# Side-chain swaps in a minibinder against a DUF1320 domain-containing protein

Target, a DUF1320 domain-containing protein from Pseudomonadota: MPYATYADLIDAHDEQYIIQLSDDNKDGIADPAVIAKAIASADADINARISNRFAVPLNPVPALATSLSSLLAIGILYSRRGMDKPDAVKEDVKAAHALLDRIGEGKANWGEASSPTADSTSLDVRMTSQTRVFDRTSLKGF

Starting minibinder, 75 residues: QDDDDELDLEELRRRLERLRDAGSARERRRLRQLYRALEALEADGDDPRAARFIRRLLNRLIRRYERRQREQQQQ

Predicted complex (target, then binder):
Amino acid sequence: MPYATYADLIDAHDEQYIIQLSDDNKDGIADPAVIAKAIASADADINARISNRFAVPLNPVPALATSLSSLLAIGILYSRRGMDKPDAVKEDVKAAHALLDRIGEGKANWGEASSPTADSTSLDVRMTSQTRVFDRTSLKGF
Amino acid sequence: QDDDDELDLEELRRRLERLRDAGSARERRRLRQLYRALEALEADGDDPRAARFIRRLLNRLIRRYERRQREQQQQ
Repeated sequence: MPYATYADLIDAHDEQYIIQLSDDNKDGIADPAVIAKAIASADADINARISNRFAVPLNPVPALATSLSSLLAIGILYSRRGMDKPDAVKEDVKAAHALLDRIGEGKANWGEASSPTADSTSLDVRMTSQTRVFDRTSLKGF
Repeated sequence: QDDDDELDLEELRRRLERLRDAGSARERRRLRQLYRALEALEADGDDPRAARFIRRLLNRLIRRYERRQREQQQQ
């Protein structure tokens, strides 16, 4: 399952630029195959950076992973056209890679309240069960 | 100038509250999860660069969702 959709890309970047970067047919519409390939490449990049700690592909897909896939896919779209990446896109790609590396090292998380990597490791969230016990009174469904 | 200050968590929370009733469930879930990721990074304090990055993502998404809401209400 892809981590992002076209809708997620236009949340992250101006749609007119995304169309410009992916409209190989020049019909004014982002080419779905170009978009899908860029997302698939971004997802592979994410997976490669986190696979030591998480079962890949991620399921369910965290919202942060969707945002990072979107940013990486946008960077890929610029590169395929040979266009200079805006500085903001360059910075987003660099920051996305750094954060993914930290997530793969266990130094950052996906921001989900109950999304440990228990099913992807022989050791589970029970290593940190002391913290969860103290949080049991906080039963808010986020 | 707010980009130098990195919007604090309280200001981000207020902006997220304004979007709570108008956005789609997908949009609200995305914003909430990103806010929680930021909150964890801020509490840890070890990676201010990652926290700044997540703040930038949140601010950009909030602005786009606010714009989308205005356009739908002008229909």

The binder's second and third helices face a largely helical site. Its nonpolar center includes target A63, L64, L68, L71, A95, A96 and L99, bordered by acidic target D8, D11 and D92 and basic target R102. Residues not marked as the target's belong to the binder. However plausible, all structures and binding effects here are computed, not measured.

## Step 1: Q33E and A37V

In helix 2, Q33 contacts target A63 and E112, hydrogen-bonding to the former's backbone, while A37 grazes target W110 and G111. The modeled complex suggests that these swaps tighten binding relative to the start, making this the current lead. In a shifted pose, E33 stays against target A63 and V37 just reaches target L64. Added nonpolar bulk may help, though neither swap is isolated.

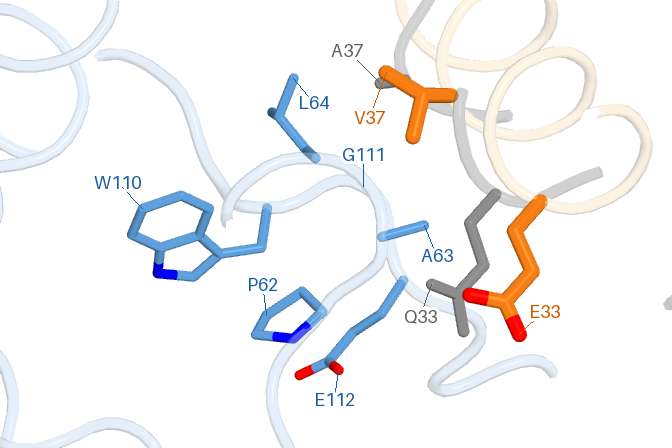
Q33E and A37V near target A63, L64 and W110, with old side chains gray, new ones orange and target residues blue. Throughout, dashed lines are the polar contacts of just the one model drawn; the description keeps to bonds found in a majority of the models.

## Step 2: R60H and R68P

In helix 3, R60 forms a salt bridge with target D92, and R68 with target D11. With these swaps, predicted binding is down against the current lead. The pose shifts and both bridges vanish, although H60 hydrogen-bonds to the backbone of target D11. Lost charge pairing is a likely cause, and proline may also disturb the helix.

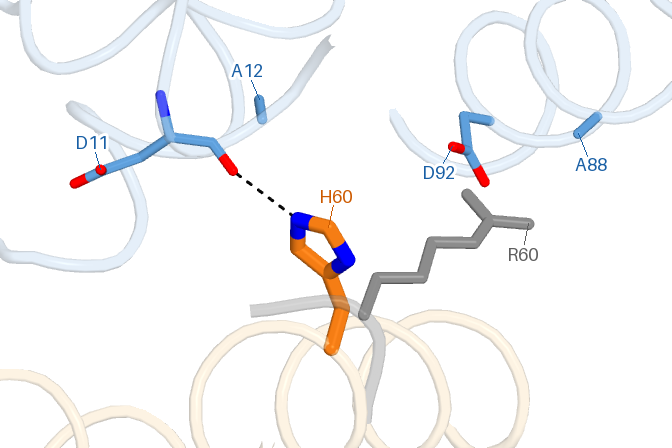
R60H beside target D11 and D92.

## Step 3: R60H and R64N

R60 pairs with target D92, while R64 contacts target D11 and H13. When introduced together, these swaps are predicted to impair binding. N64 keeps a hydrogen bond to the backbone of target D11, but H60 loses the bridge, and the shifted binder gives up some nonpolar packing. Both R60H variants fare worse, which suggests that the bridge matters.

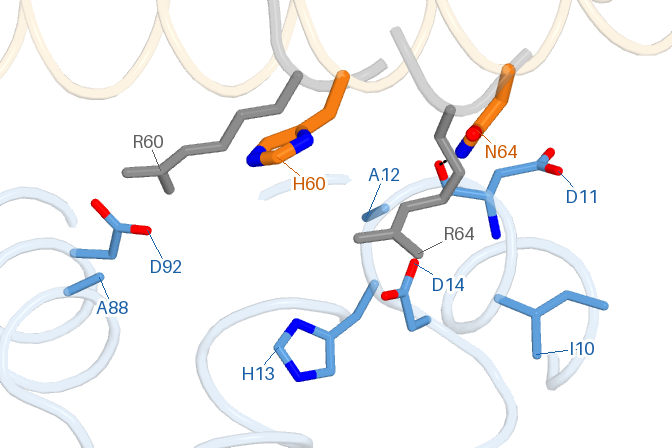
R60H and R64N near target D11, H13 and D92.

## Step 4: R56W

R56, in helix 3, also pairs with target D92. With tryptophan here, affinity is expected to fall sharply. No reliable pose emerges; presumably a bulky, neutral ring cannot replace arginine beside a carboxylate.

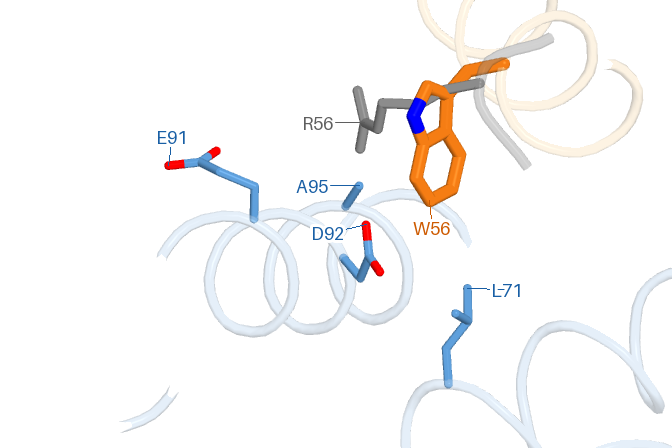
R56W near target L71, E91 and D92.

## Step 5: A50E and L57I

In helix 3, A50 brushes target L99 and L57 rests on target L71. Modeling suggests that the pair strengthens binding, and both are kept. As the pose shifts, E50 takes over D47's salt bridge to target R102, and I57 adds contact with target S67. Either change could account for the gain.

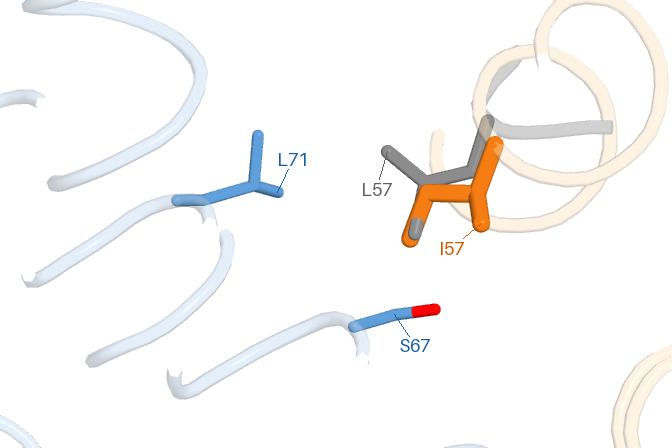
L57I beside target S67 and L71.

## Step 6: E50Q and R64K

E50 now pairs with target R102, and R64 with target D11. These swaps leave predicted binding about flat, so the current lead stands. Q50 lies against target L99 and R102 without a salt bridge, while K64 hydrogen-bonds to the backbone of target I10. A loss and a gain may cancel.

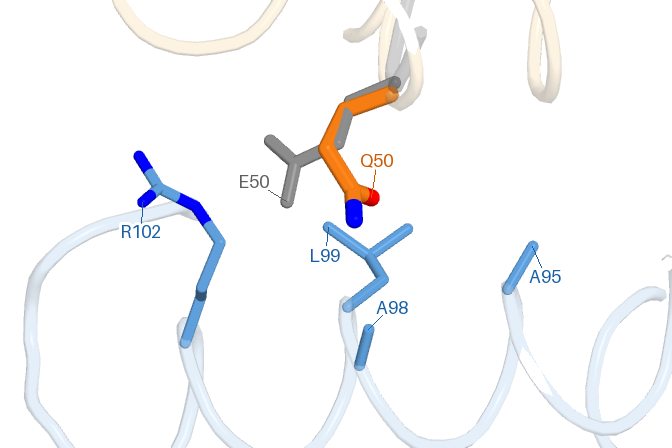
E50Q beside target L99 and R102.

## Step 7: R30T, E50D and L61K

R30, in helix 2, bridges to target D8 and contacts target A63, T66 and S67. E50 pairs with target R102, and L61, in helix 3, leans on target D11. Together, the swaps improve predicted binding and are carried forward. T30 retains only target A63, D50 and D47 both pair with target R102, and K61 bridges to target D11 as R68 lets go. Lysine plausibly suits that acid better than leucine, but the contributions cannot be separated.

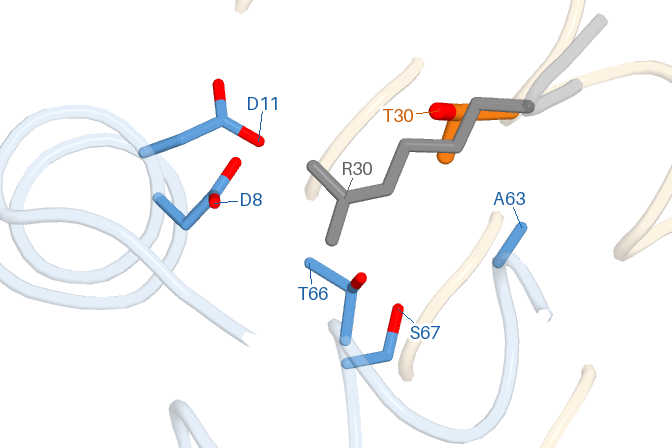
R30T near target D8, A63, T66 and S67.

## Step 8: E33Y

In the current lead, E33 hydrogen-bonds to the backbone of target A63 and touches target E112. With tyrosine substituted, affinity is expected to drop steeply. The binder cannot be placed with confidence, perhaps because the ring is too large so close to the target backbone.

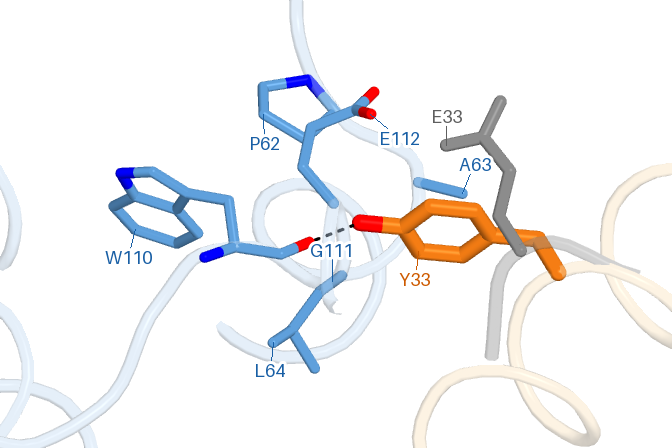
E33Y near target A63, W110 and E112.

## Step 9: L34V and F53N

L34, in helix 2, sits against target L64, while F53, in helix 3, nestles among target L68, L71, A95, A96 and L99. The model suggests that these swaps greatly loosen binding. It yields no trustworthy pose, but a small polar amide is probably a poor match for that hydrophobic patch, and the shorter valine may add to the cost.

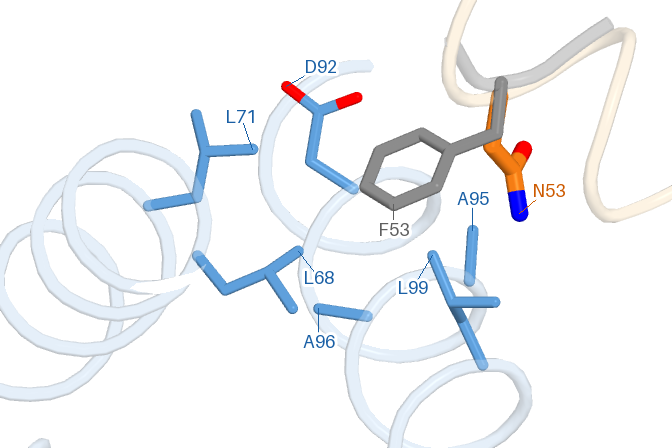
F53N, overlaid on the earlier design's pose, among target L68, L71, A95, A96 and L99.

## Step 10: D47A and F53L

Loop residue D47 pairs with target R102, and F53 covers the hydrophobic patch. With these swaps, computed binding is down. A47 scarcely reaches target R102, and L53 holds only target A95 and A96. Both the lost charge and the reduced coverage could contribute.

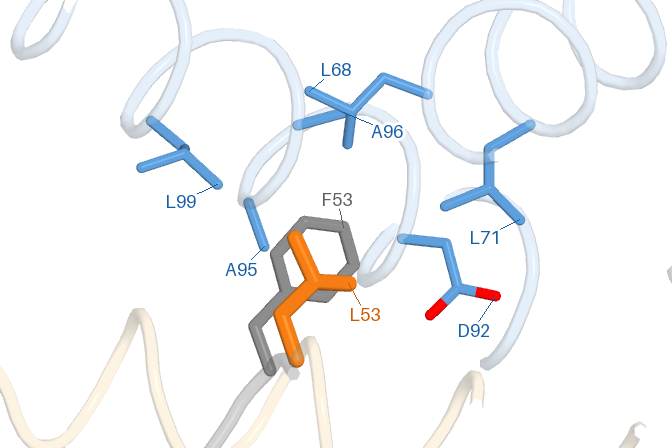
F53L facing target L68, L71, A95, A96 and L99.

## Step 11: E33M

E33 lies against target A63 and E112. When introduced here, methionine is predicted to impair binding. M33 still touches target A63 but lacks the backbone hydrogen bond, and L34 leaves target L64. Alongside E33Y, this suggests a preference for a slender, polar hydrogen-bonding side chain.

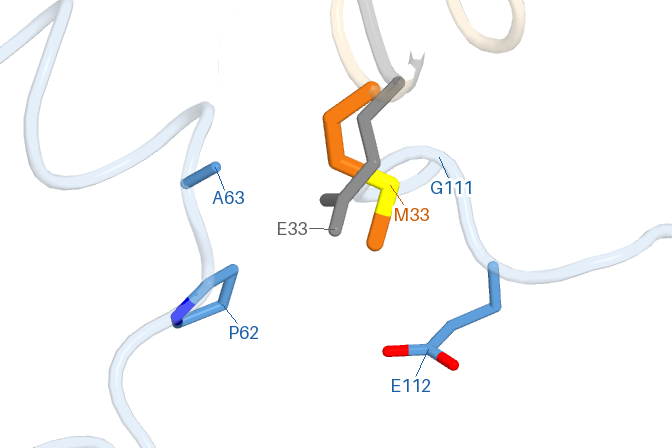
E33M beside target A63 and E112.

## Step 12: D47A and D50E

Both aspartates form salt bridges with target R102. After these swaps, affinity is expected to decrease. A47 and E50 still touch that arginine, but neither bridges to it, and Y65 loses its hydrogen bond to target D11. Since glutamate formed the bridge in step 5, its fit probably depends on its surroundings.

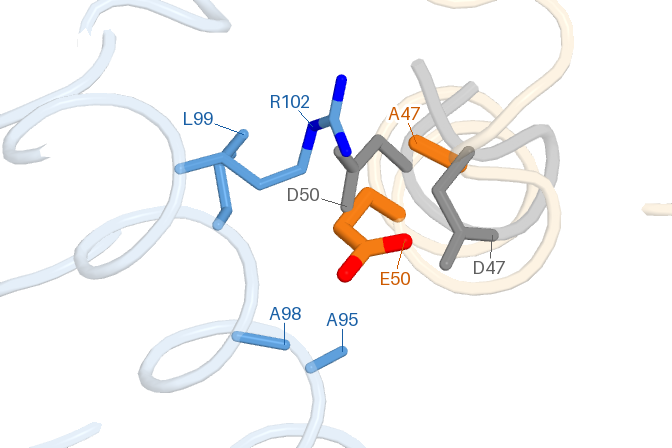
D47A and D50E near target A98, L99 and R102.

## Step 13: R64K

R64 rests on target D11 and hydrogen-bonds to its backbone. The modeled complex suggests that lysine tightens binding, and this variant becomes the current lead. K64 keeps those contacts and adds a backbone hydrogen bond to target I10, so its compact ammonium group may fit the neighboring carbonyls better. E50Q may have masked this benefit in step 6, although the background differed.

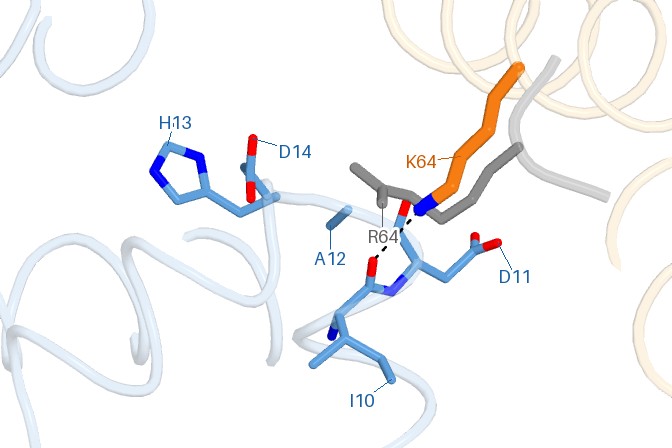
R64K beside target I10, D11 and H13.

## Step 14: D5R, L34N and F53L

Loop residue D5 has no lasting target contact, L34 meets target L64, and F53 spans the hydrophobic patch. With these swaps, predicted binding is far down. R5 remains unengaged, N34 hydrogen-bonds to target S67, and L53 touches only target D92 and A95. The new hydrogen bond apparently cannot repay the nonpolar packing lost from both helices.

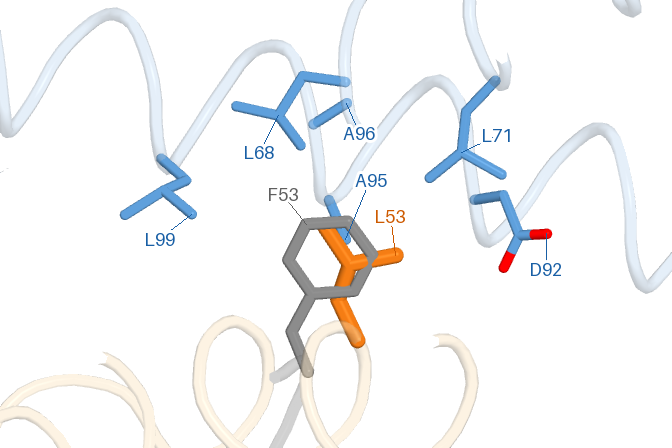
F53L near target L71, D92 and A95.

## Step 15: L16F and F53L

L16, in helix 1, makes no persistent target contact, whereas F53 reaches target L68, L71 and L99 across the patch. Introduced together, the swaps impair modeled binding. F16 stays off the interface and L53 keeps only target A95. Losing the ring is the likelier cause, though an indirect effect of L16F remains possible.

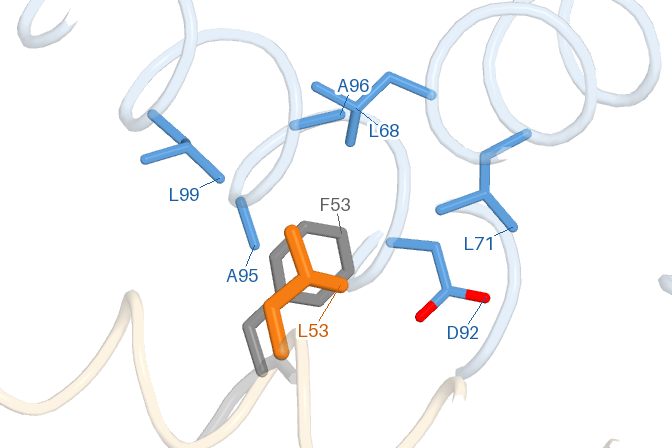
F53L among target L68, L71, A95 and L99.

## Step 16: T30L

T30 sits against target A63. With leucine here, affinity is expected to decline markedly. L30 touches the same alanine, while D46 loses target K107 and V37 gains target G111. These contacts do not explain so large a drop.

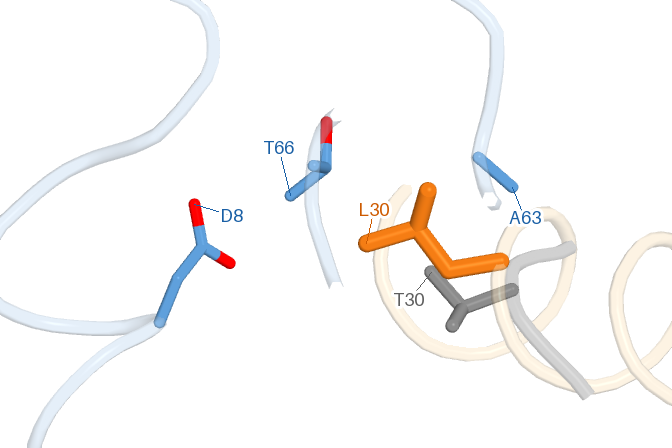
T30L near target D8, A63 and T66.

## Step 17: L34N and D50E

L34 contacts target L64, while D50 touches target L99 and pairs with target R102. Modeling suggests that these swaps weaken binding severely. No dependable pose results. Every variant replacing L34 fares far worse, which implicates its hydrophobic contact, although it is never swapped alone.

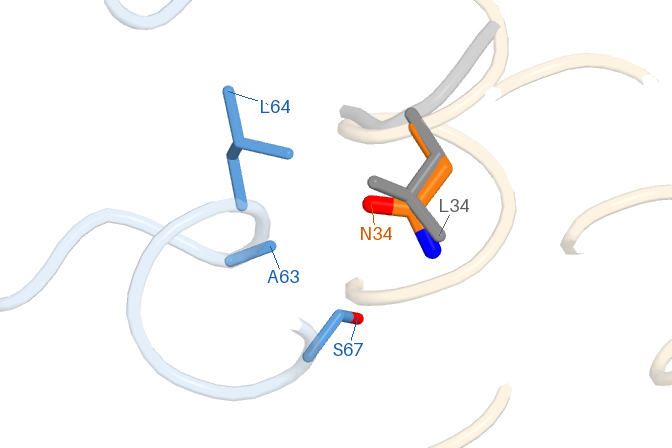
L34N, overlaid on the earlier design's pose, near target A63, L64 and S67.

## The final design and what the target favors

The best design comes from step 13 and carries R30T, Q33E, A37V, A50D, L57I, L61K and R64K. It has a confidently modeled interface and is predicted to bind far better than the start.

Final sequence: QDDDDELDLEELRRRLERLRDAGSARERRTLRELYRVLEALEADGDDPRDARFIRRILNRKIRKYERRQREQQQQ

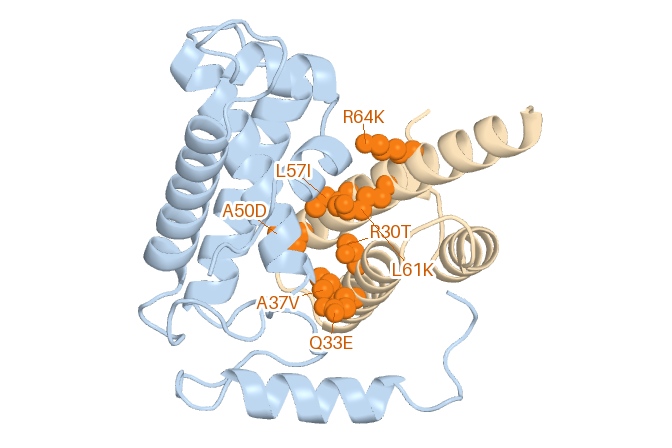
The final complex, with the target pale blue, the binder pale orange and side chains that differ from the start as orange spheres.

The predictions favor a hydrophobic center: an aromatic F53 over the patch around target L68, L71 and L99, with aliphatic I57 on target L71 and L34 and V37 on target L64. Beside target A63, they favor threonine at position 30 and a hydrogen-bonding glutamate at 33.

Around that center, they favor complementary charges and hydrogen bonds: acidic D47 and D50 at target R102, basic R56 and R60 at target D92, K61 and Y65 at target D11, and K64 at the backbone of target I10 and D11. Single swaps support the choices at positions 30, 33, 56 and 64; the rest rely on combined swaps or contacts alone.

The predictions argue against smaller or polar residues at 34 and 53, leucine at 30, tyrosine or methionine at 33, tryptophan at 56, and giving up the charges that face target D92 and R102.